Target, a DUF1798 family protein from Bacillales: MQLIELSKKLLNECDASISRFFKQRELDATPLFFEEVKPHADYFQSILKDWQHQSLKWIEENNPRYMHKSQIQNVVDAMNQFVVQSFYKETSKKRFIQSVQSVHYTLSFFIRYLEEESGADVQ

Starting antibody Fv: VH: EVKLEESGGGLVQPGRSMKLSCVASGFSISEYRMNWVRQSPEKGLEWIAQIAYSSLNYETYYSDSVKGRFTISRDDSKSSVYLQMKNLRSEDMGIYYCTWITLVSSNWGQGTSVTVSS VL: DVVMTQTPLSLPVSLGDQASISCRSSQSNLELEDLLYYHWYLQKPGQSPKLLIHRGLSRSSGVPDRFSGSGSGTDFTLKISRVEAEDLGVYFCSQGNYKSITFGGGTKLELK

Backbone model:
């Protein structure tokens, strides 16, 4: 239950990162690091650490066939980078969007696994 | 469970104003972009307005058909989204949905009916 | 601005038929970020729309495997391999971005 909610928060941050990236370019904006970037990044890092801990525990307890610890680490590594990158108009568009899409795919797959096994909350 | 419930619709004369409300229960909307979408027999589904949340500076966006007449707002402490509609026209008639649409999911209310008639 | 053109407007079928619904975006250069917000919905009589396919290809949770999405360039297709009575209704495609959504005009799937 908590893990499904955290996973959906990560997906929502994918959407927020895309929105922020394009808004910064539309406005030709430069963010304030200590007032904007760092507070958001620190807040999201706490969510991501909790998600990582619960996801790795879930994998150890359930030994799913198509979901591995390396995929969890890949999500954490990618999001640690692209959430910050989304604030900056100088970020490469292609690499940024590809990174978001990769995480989106993994999270969508993971949420489906959790919803199908749970059965209690998602239908 | 997650629910969105719209209210505030009804009969209104052309040129008058109306305010729609949407209340969320079973989840927090404070980190989600929220939308109003209307539906009429003639035009089908038509996106009307969006409001973002705190990390996106509560930015608002409007379709050209309503820009300048409609205002979307939110009150996260009440889990609510609003649509203030001014200078209503016959083409504004329809069912208005409050909706939360993500990359992989959507949640829609049951809708509230707006009838614009002289 | 983006226009989504759905065909056909009405699709009469018999139960058990295969059905195919097409949607075309007026945006000639769809990029990866545009495809992330490409959706298909079903609206049954008296109900609000329900998401069937996200990213034009992937079924939402609880959607039967007889539904599939495909696409190339600006053209996207929703297929139903074997129509059941519960599949009847109006189908909508949509394309969005971080600030707006555009819906297709709808396709009514109905019994002959």
């Amino acid at each position: 239950m908590q893990l499904i909610e955290l996973s959906k928060k990560l997906l929502n941050e994918c959407d927020a990162s895309i929105s922020r990236f394009f808004k910064q370019r539309e406005l030709d904006a430069t963010p304030l690091f200590f007032e904007e970037v760092k507070p958001h990044a620190d807040y999201f890092q706490s969510i991501l650490k909790d998600w990582q801990h619960q996801s790795l525990k879930w994998i150890e307890e359930n030994n799913p066939r198509y979901m591995h610890k390396s995929q969890i680490q890949n999500v954490v590594d990618a999001m640690n980078q692209f959430v910050v990158q989304s604030f900056y108009k100088e970020t490469s568009k292609k690499r940024f969007i590809q990174s978001v899409q990769s995480v989106h795919y993994t999270l969508s797959f993971f949420i489906r696994y959790l919803e199908e096994e749970s059965g209690a909350d998602v239908q | 469970e997650v629910k969105l419930e719209e209210s505030g619709g009804g009969l209104v004369q052309p040129g008058r104003s109306m305010k729609l409300s949407c209340v969320a229960s079973g989840f927090s909307i404070s980190e989600y972009r929220m939308n109003w979408v209307r539906q009429s027999p003639e035009k089908g589904l038509e996106w009307i307005a969006q409001i973002a949340y705190s990390s996106l500076n509560y930015e608002t966006y409007y379709s050209d058909s309503v820009k300048g007449r409609f205002t979307i707002s939110r009150d996260d402490s009440k889990s609510s989204v609003y649509l203030q509609m001014k200078n209503l026209r016959s083409e504004d008639m329809g069912i208005y949905y409050c909706t939360w649409i993500t990359l992989v999911s959507s949640n829609w209310g049951q809708g509230t009916s707006v009838t614009v008639s002289s | 601005d983006v226009v989504m053109t759905q065909t056909p407007l009405s699709l009469p079928v018999s139960l058990g038929d295969q059905a195919s619904i097409s949607c075309r975006s007026s945006q000639s250069n769809l990029e990866l970020e545009d495809l992330l917000y490409y959706h298909w919905y079903l609206q049954k009589p008296g109900q609000s729309p329900k998401l069937l396919i996200h990213r034009g290809l992937s079924r939402s949770s609880g959607v039967p495997d007889r539904f599939s999405g495909s696409g190339s360039g600006t053209d996207f297709t929703l297929k139903i391999s074997r129509v059941e009575a519960e599949d009847l209704g109006v189908y909508f495609c949509s394309q969005g971005n971080y600030k707006s959504i555009t819906f297709g005009g709808g396709t009514k799937l109905e019994l002959k």

The site lay on the target's helices. The heavy chain initially met target Lys9, Asn12, Asp15, Ser19, Arg20, Lys23 and His104, while the light chain shared part of that surface and reached target Phe22, Glu26, Lys93, Ile97 and Gln101. Residues are numbered sequentially along each chain, and each design was compared with the parent, meaning the best design up to that point. All structures and binding outcomes here were predicted by computer, and none was measured.

## Design 1

With heavy p.Tyr32Asn + light p.Tyr98Gln, predicted affinity fell sharply. In the parent, heavy Tyr32 in CDR-H1 lay against target Asn12, and light Tyr98 in CDR-L3 covered target Ser19 and Phe22 while hydrogen bonding to Glu26. The variant could not be placed reliably. Amides lack the broad face of a ring, which may explain the loss, but neither change was tested alone.

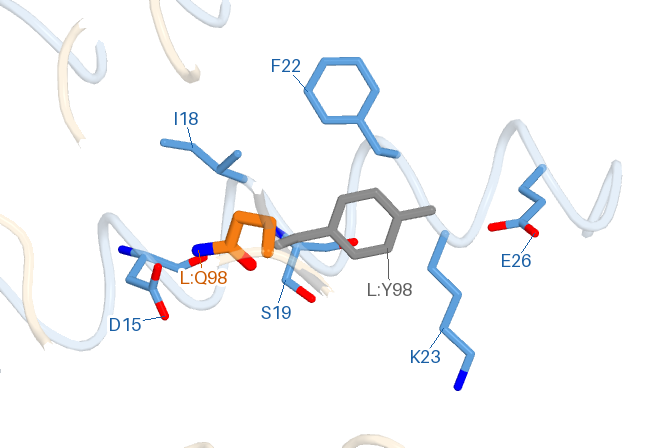
Light p.Tyr98Gln is overlaid on the parent's pose near target Ser19, Phe22 and Glu26, with the old side chain gray, the new one orange and target residues blue. Here and below, any dashes link polar atoms that lie close in one sampled model; some don't hold up in repeat predictions, and the text doesn't count them.

## Design 2

Heavy p.Leu56Phe left predicted affinity about the same. The ring kept this CDR-H2 position's contacts with target Ser19 and Arg20 and added Ala16. Other contacts shifted both ways: heavy Leu103 gained target Ile18, for example, while heavy Arg33 lost its salt bridge to target Asp15. The extra bulk seemed tolerated without net benefit, and leucine stayed.

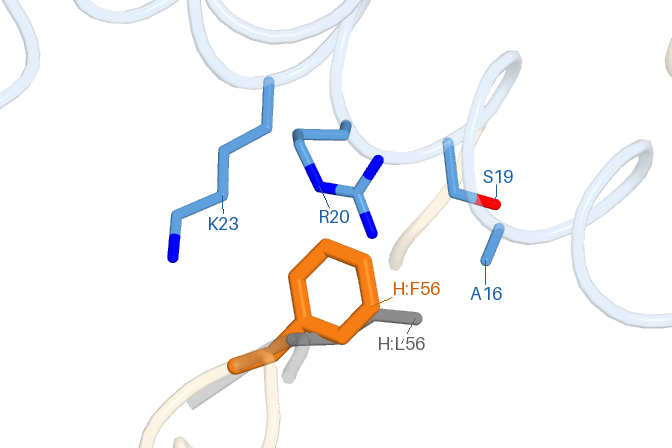
Heavy p.Leu56Phe is shown with target Ala16, Ser19 and Arg20.

## Design 3

Light p.Tyr38Phe gave weaker predicted binding. Tyr38 in CDR-L1 had no consistent contact with the target, yet removing its hydroxyl left the binding pose uncertain. The contacts did not explain this, although the hydroxyl may have supported the antibody's own loops.

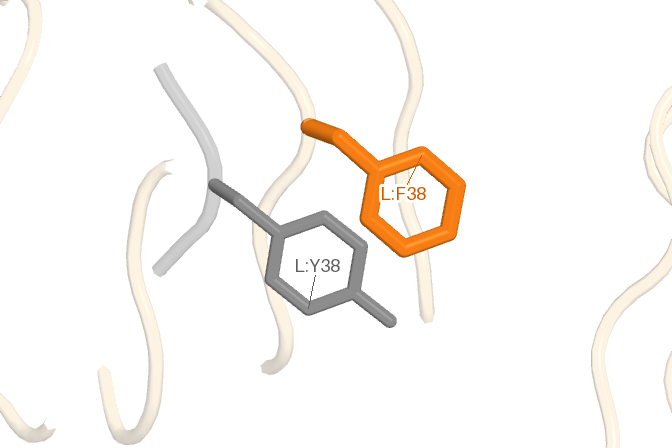
Light p.Tyr38Phe is shown, with no target residue near enough to draw.

## Design 4

Heavy p.Asn57Thr + light p.Tyr37Lys was far inferior by the score. Heavy Asn57 in CDR-H2 had no regular partner on the target, whereas light Tyr37 in CDR-L1 hydrogen bonded to target Asp15 and rested on Asp15 and Ile18. No dependable pose emerged. Lysine could in principle pair with aspartate, but it may have replaced the ring's packing poorly. The heavy change could also have been responsible.

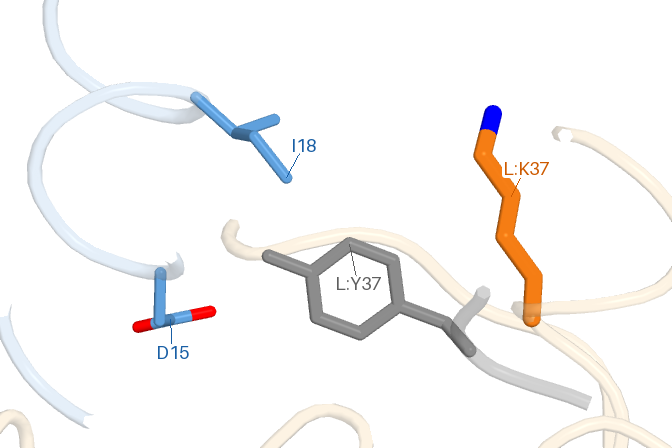
Light p.Tyr37Lys is overlaid on the parent's pose beside target Asp15 and Ile18.

## Design 5

Predicted affinity fell steeply with light p.Leu32Met. This CDR-L1 leucine had nestled against target Ile97, Gln98 and Gln101, and the methionine variant had no convincing placement. Both residues are hydrophobic, so leucine's compact, branched shape probably mattered more than its oily character alone.

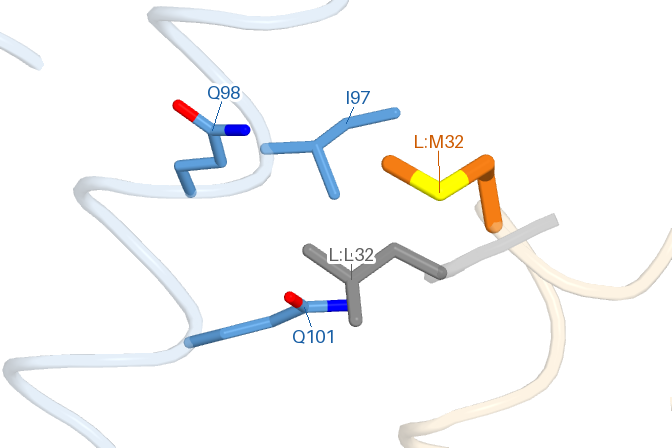
Light p.Leu32Met is shown with target Ile97, Gln98 and Gln101.

## Design 6

Light p.Glu31Asp + light p.Gly96Ala gave much stronger predicted binding and became the parent. In CDR-L1, the shorter Asp31 kept the salt bridge to target Lys93. Position 96 in CDR-L3 had no lasting target contact as either glycine or alanine.

The pose shifted, however. Heavy Tyr53 gained a hydrogen bond to the backbone of target Asn12, and heavy Ser55 gained one to target Glu13 and a backbone hydrogen bond with Arg20. A few contacts disappeared, including the bond from heavy Glu31 to target Tyr43. A shorter acid or a stiffer loop may have reseated the antibody, but the two changes could not be separated.

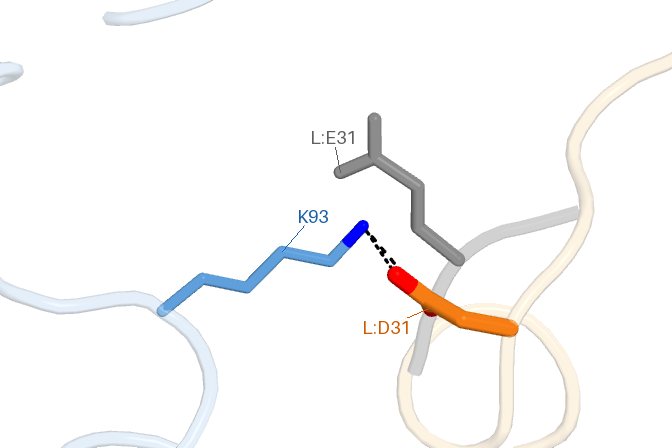
Light p.Glu31Asp is shown with target Lys93, the earlier binder overlaid on the variant's pose.

## Design 7

Light p.Leu36Val made predicted binding much weaker. Leu36 in CDR-L1 spanned target Ile18, Ile97 and Gln101, and with valine the complex could not be modelled with confidence. Valine is one carbon shorter and branches next to the backbone, so it may have fitted this largely nonpolar patch poorly.

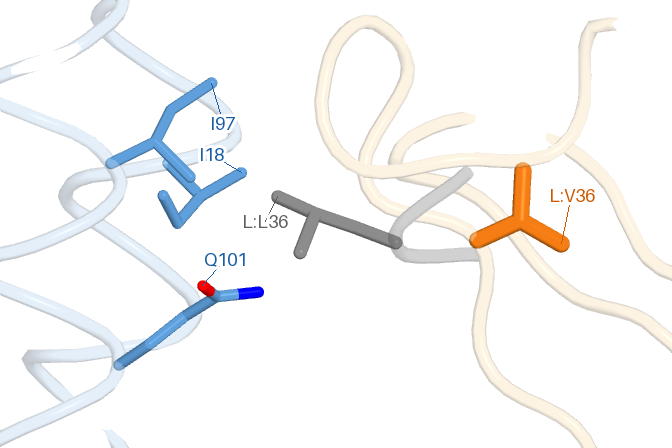
Light p.Leu36Val is shown with target Ile18, Ile97 and Gln101.

## Design 8

For light p.Glu33Leu + light p.Tyr98Asn, predicted affinity fell a long way. Glu33 in CDR-L1 had lain against target Lys93, Lys94 and Ile97, while Tyr98 covered target Ser19, Phe22, Lys23 and Glu26 and hydrogen bonded to the last. The variant's pose was unresolved. Losing an acid beside two lysines or losing the broad ring could each have been costly.

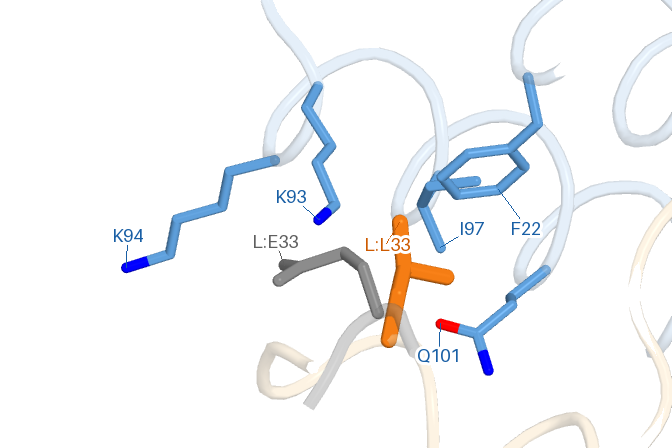
Light p.Glu33Leu is overlaid on the parent's pose near target Lys93, Lys94 and Ile97.

## Design 9

Light p.Leu36Trp proved far inferior by the score. Tryptophan kept contact with target Ile18 and Gln101 but exchanged Ile97 for His104. Light Glu33 lost its packing against target Lys93 and Lys94, and heavy Leu103 lost target Ile18, although light Leu32 and heavy Glu59 gained contacts. The large ring probably disturbed its neighbours. Together with the valine result, this suggested a space suited to leucine's size.

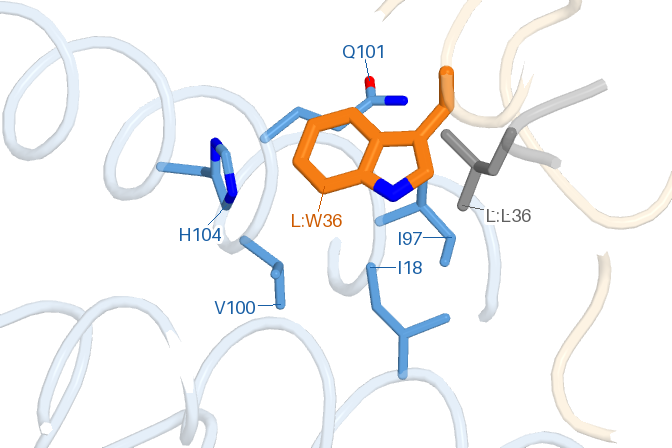
Light p.Leu36Trp is shown with target Ile18, Ile97, Gln101 and His104.

## Design 10

Predicted affinity rose with heavy p.Val104Met, which was carried forward. Like valine, this CDR-H3 methionine leaned on target His104. Nearby, heavy Thr102 began to pack against target Asp15, and heavy Leu103 gained a backbone hydrogen bond with the same aspartate. The longer, more flexible side chain may have let the loop settle more favorably.

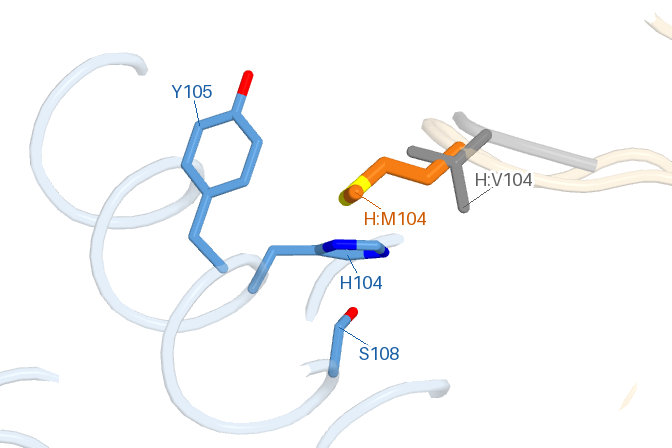
Heavy p.Val104Met is shown with target His104, Tyr105 and Ser108.

## Design 11

Heavy p.Leu56Asn led to far weaker predicted binding. Leucine had covered target Ala16, Ser19 and Arg20, and asparagine yielded no trustworthy pose. Since phenylalanine had been tolerated in an earlier parent, this position appeared to need a nonpolar surface more than an exact shape.

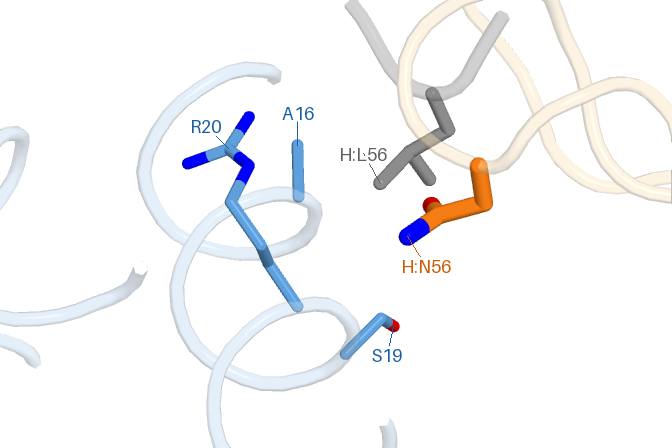
Heavy p.Leu56Asn is shown with target Ala16, Ser19 and Arg20.

## Design 12

With heavy p.Glu59Leu, predicted affinity fell markedly. Glu59 in CDR-H2 had formed a salt bridge with target Lys23, which leucine cannot do, and the antibody no longer had a well-defined placement. The charge pair was probably an important anchor.

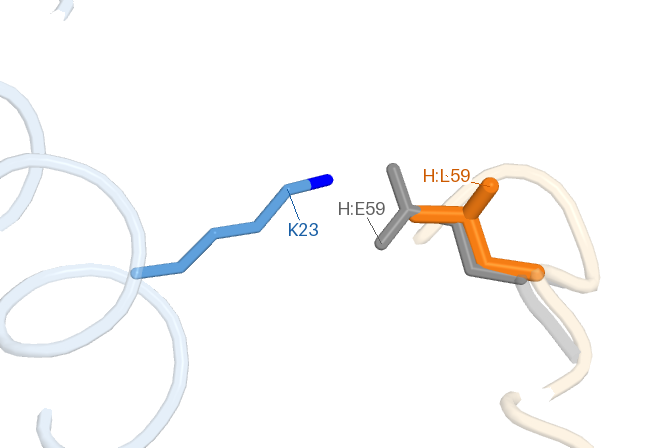
Heavy p.Glu59Leu is overlaid on the parent's pose beside target Lys23.

## Design 13

Heavy p.Tyr32Asn + light p.Tyr98Arg was greatly inferior by the score. The changes removed one ring from target Asn12 and another from the patch around target Phe22, leaving no reliable pose. Arginine might have paired with target Glu26, but it would also have brought positive charge near Lys23. The heavy change, shared with design 1, again prevented blame from falling on position 98 alone.

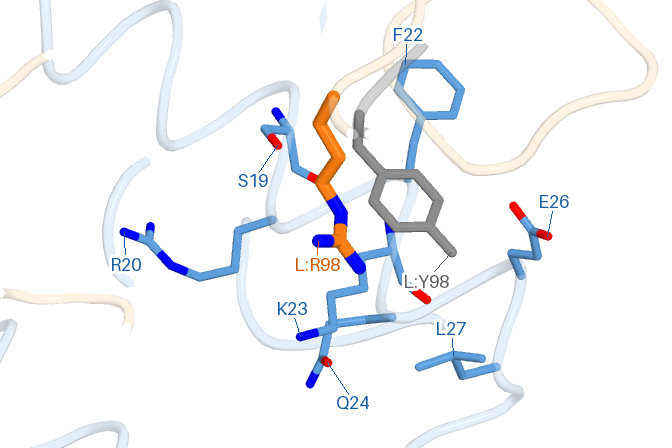
Light p.Tyr98Arg is overlaid on the parent's pose near target Phe22, Lys23 and Glu26.

## Design 14

Heavy p.Glu31Asp gave stronger predicted binding and became the parent. In CDR-H1, aspartate did what glutamate had done: it packed against target Lys9 and Asn12, formed a salt bridge with Lys9 and kept a backbone hydrogen bond with Asn12. The contacts therefore did not explain the gain. Possibly the shorter side chain gave up less freedom in making the same charge pair.

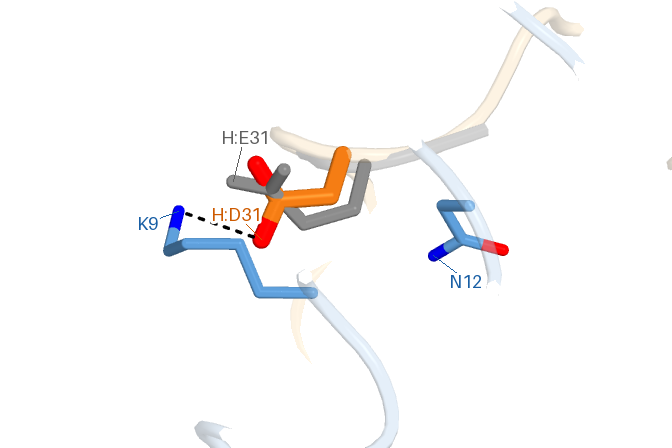
Heavy p.Glu31Asp is shown with target Lys9 and Asn12.

## Design 15

Heavy p.Leu103Arg caused predicted affinity to fall heavily. This CDR-H3 leucine had rested on target His104 and made a backbone hydrogen bond with target Asp15. Despite that nearby acid, the arginine variant could not be positioned with any certainty. A long, charged side chain was probably hard to accommodate where leucine had packed.

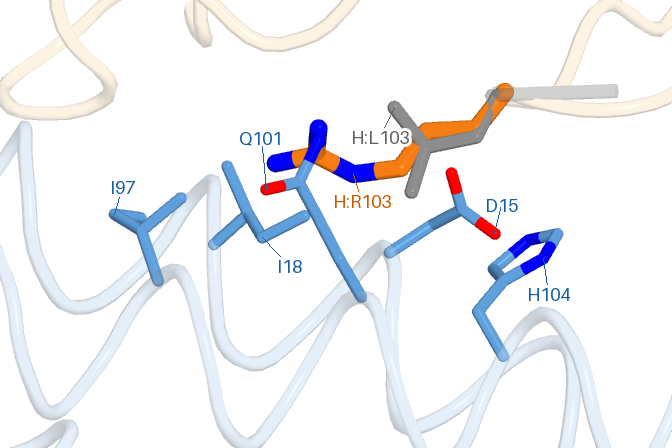
Heavy p.Leu103Arg is overlaid on the parent's pose near target Asp15, Ile18 and His104.

## Design 16

Predicted binding was weaker for heavy p.Thr102Ser + light p.Tyr37Ala. Heavy Thr102 in CDR-H3 had packed against target Asp15, and light Tyr37 had hydrogen bonded to it. Neither smaller replacement held a target contact. Heavy Arg33 gained a salt bridge to target Asp15 and a hydrogen bond to Ser19, apparently without making up the difference. The cost of each change remained unknown.

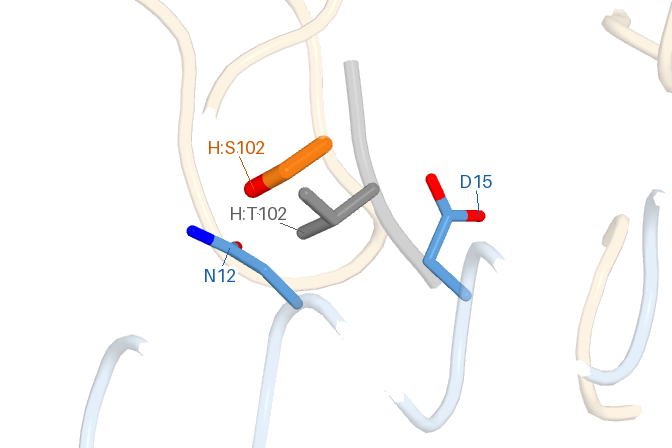
Heavy p.Thr102Ser is shown with target Asn12 and Asp15.

## Design 17

Heavy p.Leu103Val was inferior by the score. Valine only grazed target Asp15 and His104, where leucine had provided a backbone hydrogen bond and packing. Light Tyr37 also lost its hydrogen bond to target Asp15, though heavy Arg33 gained one to target Ser19. Taken with the arginine result, this suggested that the position needed both nonpolar character and leucine's reach.

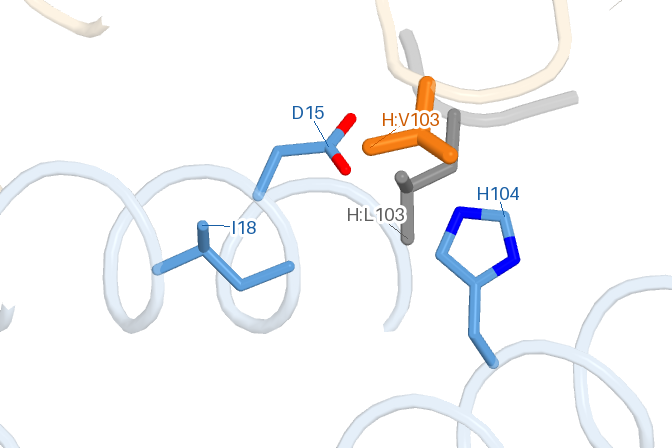
Heavy p.Leu103Val is shown with target Asp15, Ile18 and His104.

## The resulting antibody

Design 14 was the best overall, with a confidently modelled interface and much stronger predicted binding than the starting antibody. It carried light p.Glu31Asp + light p.Gly96Ala + heavy p.Val104Met + heavy p.Glu31Asp.

Final sequence: VH: EVKLEESGGGLVQPGRSMKLSCVASGFSISDYRMNWVRQSPEKGLEWIAQIAYSSLNYETYYSDSVKGRFTISRDDSKSSVYLQMKNLRSEDMGIYYCTWITLMSSNWGQGTSVTVSS VL: DVVMTQTPLSLPVSLGDQASISCRSSQSNLDLEDLLYYHWYLQKPGQSPKLLIHRGLSRSSGVPDRFSGSGSGTDFTLKISRVEAEDLGVYFCSQANYKSITFGGGTKLELK

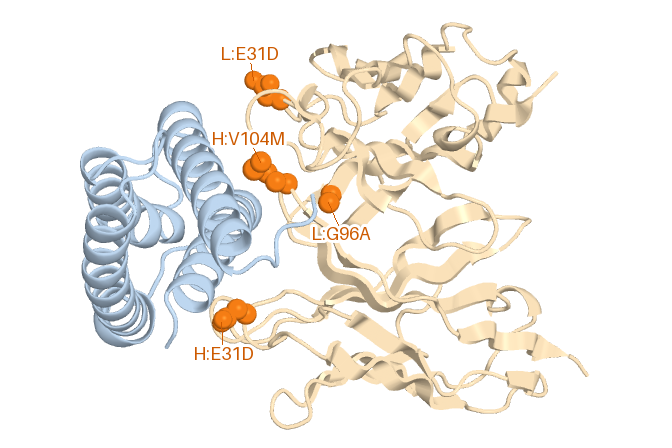
The whole final complex is shown with the target pale blue, the binder pale orange and the side chains that differ from the start as orange spheres.

## What the target wants

The predictions favored acids opposite the target's lysines: heavy Asp31 at Lys9 and heavy Glu59 at Lys23. Light Lys99 supplied the reverse pairing with target Glu26. Target Asp15 was served by heavy Thr102, the backbone hydrogen bond with heavy Leu103 and a hydrogen bond from light Tyr37, while heavy Tyr53 and Ser55 bonded to target Asn12, Glu13 and Arg20.

Between these polar anchors, the predictions favored nonpolar side chains of suitable size: leucine or phenylalanine at heavy 56 over target Ala16, Ser19 and Arg20, and heavy Leu103 and Met104 against target His104. Leucine was also preferred at light 32 and 36, although neither was among the final model's contacts. Tyrosines at heavy 32, over target Asn12, and light 98, over target Phe22 and Glu26, seemed worth keeping, but like light Tyr37 they were only replaced in paired changes.

The predictions argued against removing the acid at heavy 59, placing asparagine at heavy 56, putting arginine or valine at heavy 103, resizing light 36 or stripping the hydroxyl from light Tyr38. The predicted gains came from modest changes that preserved charge or nonpolar character while adjusting side-chain length.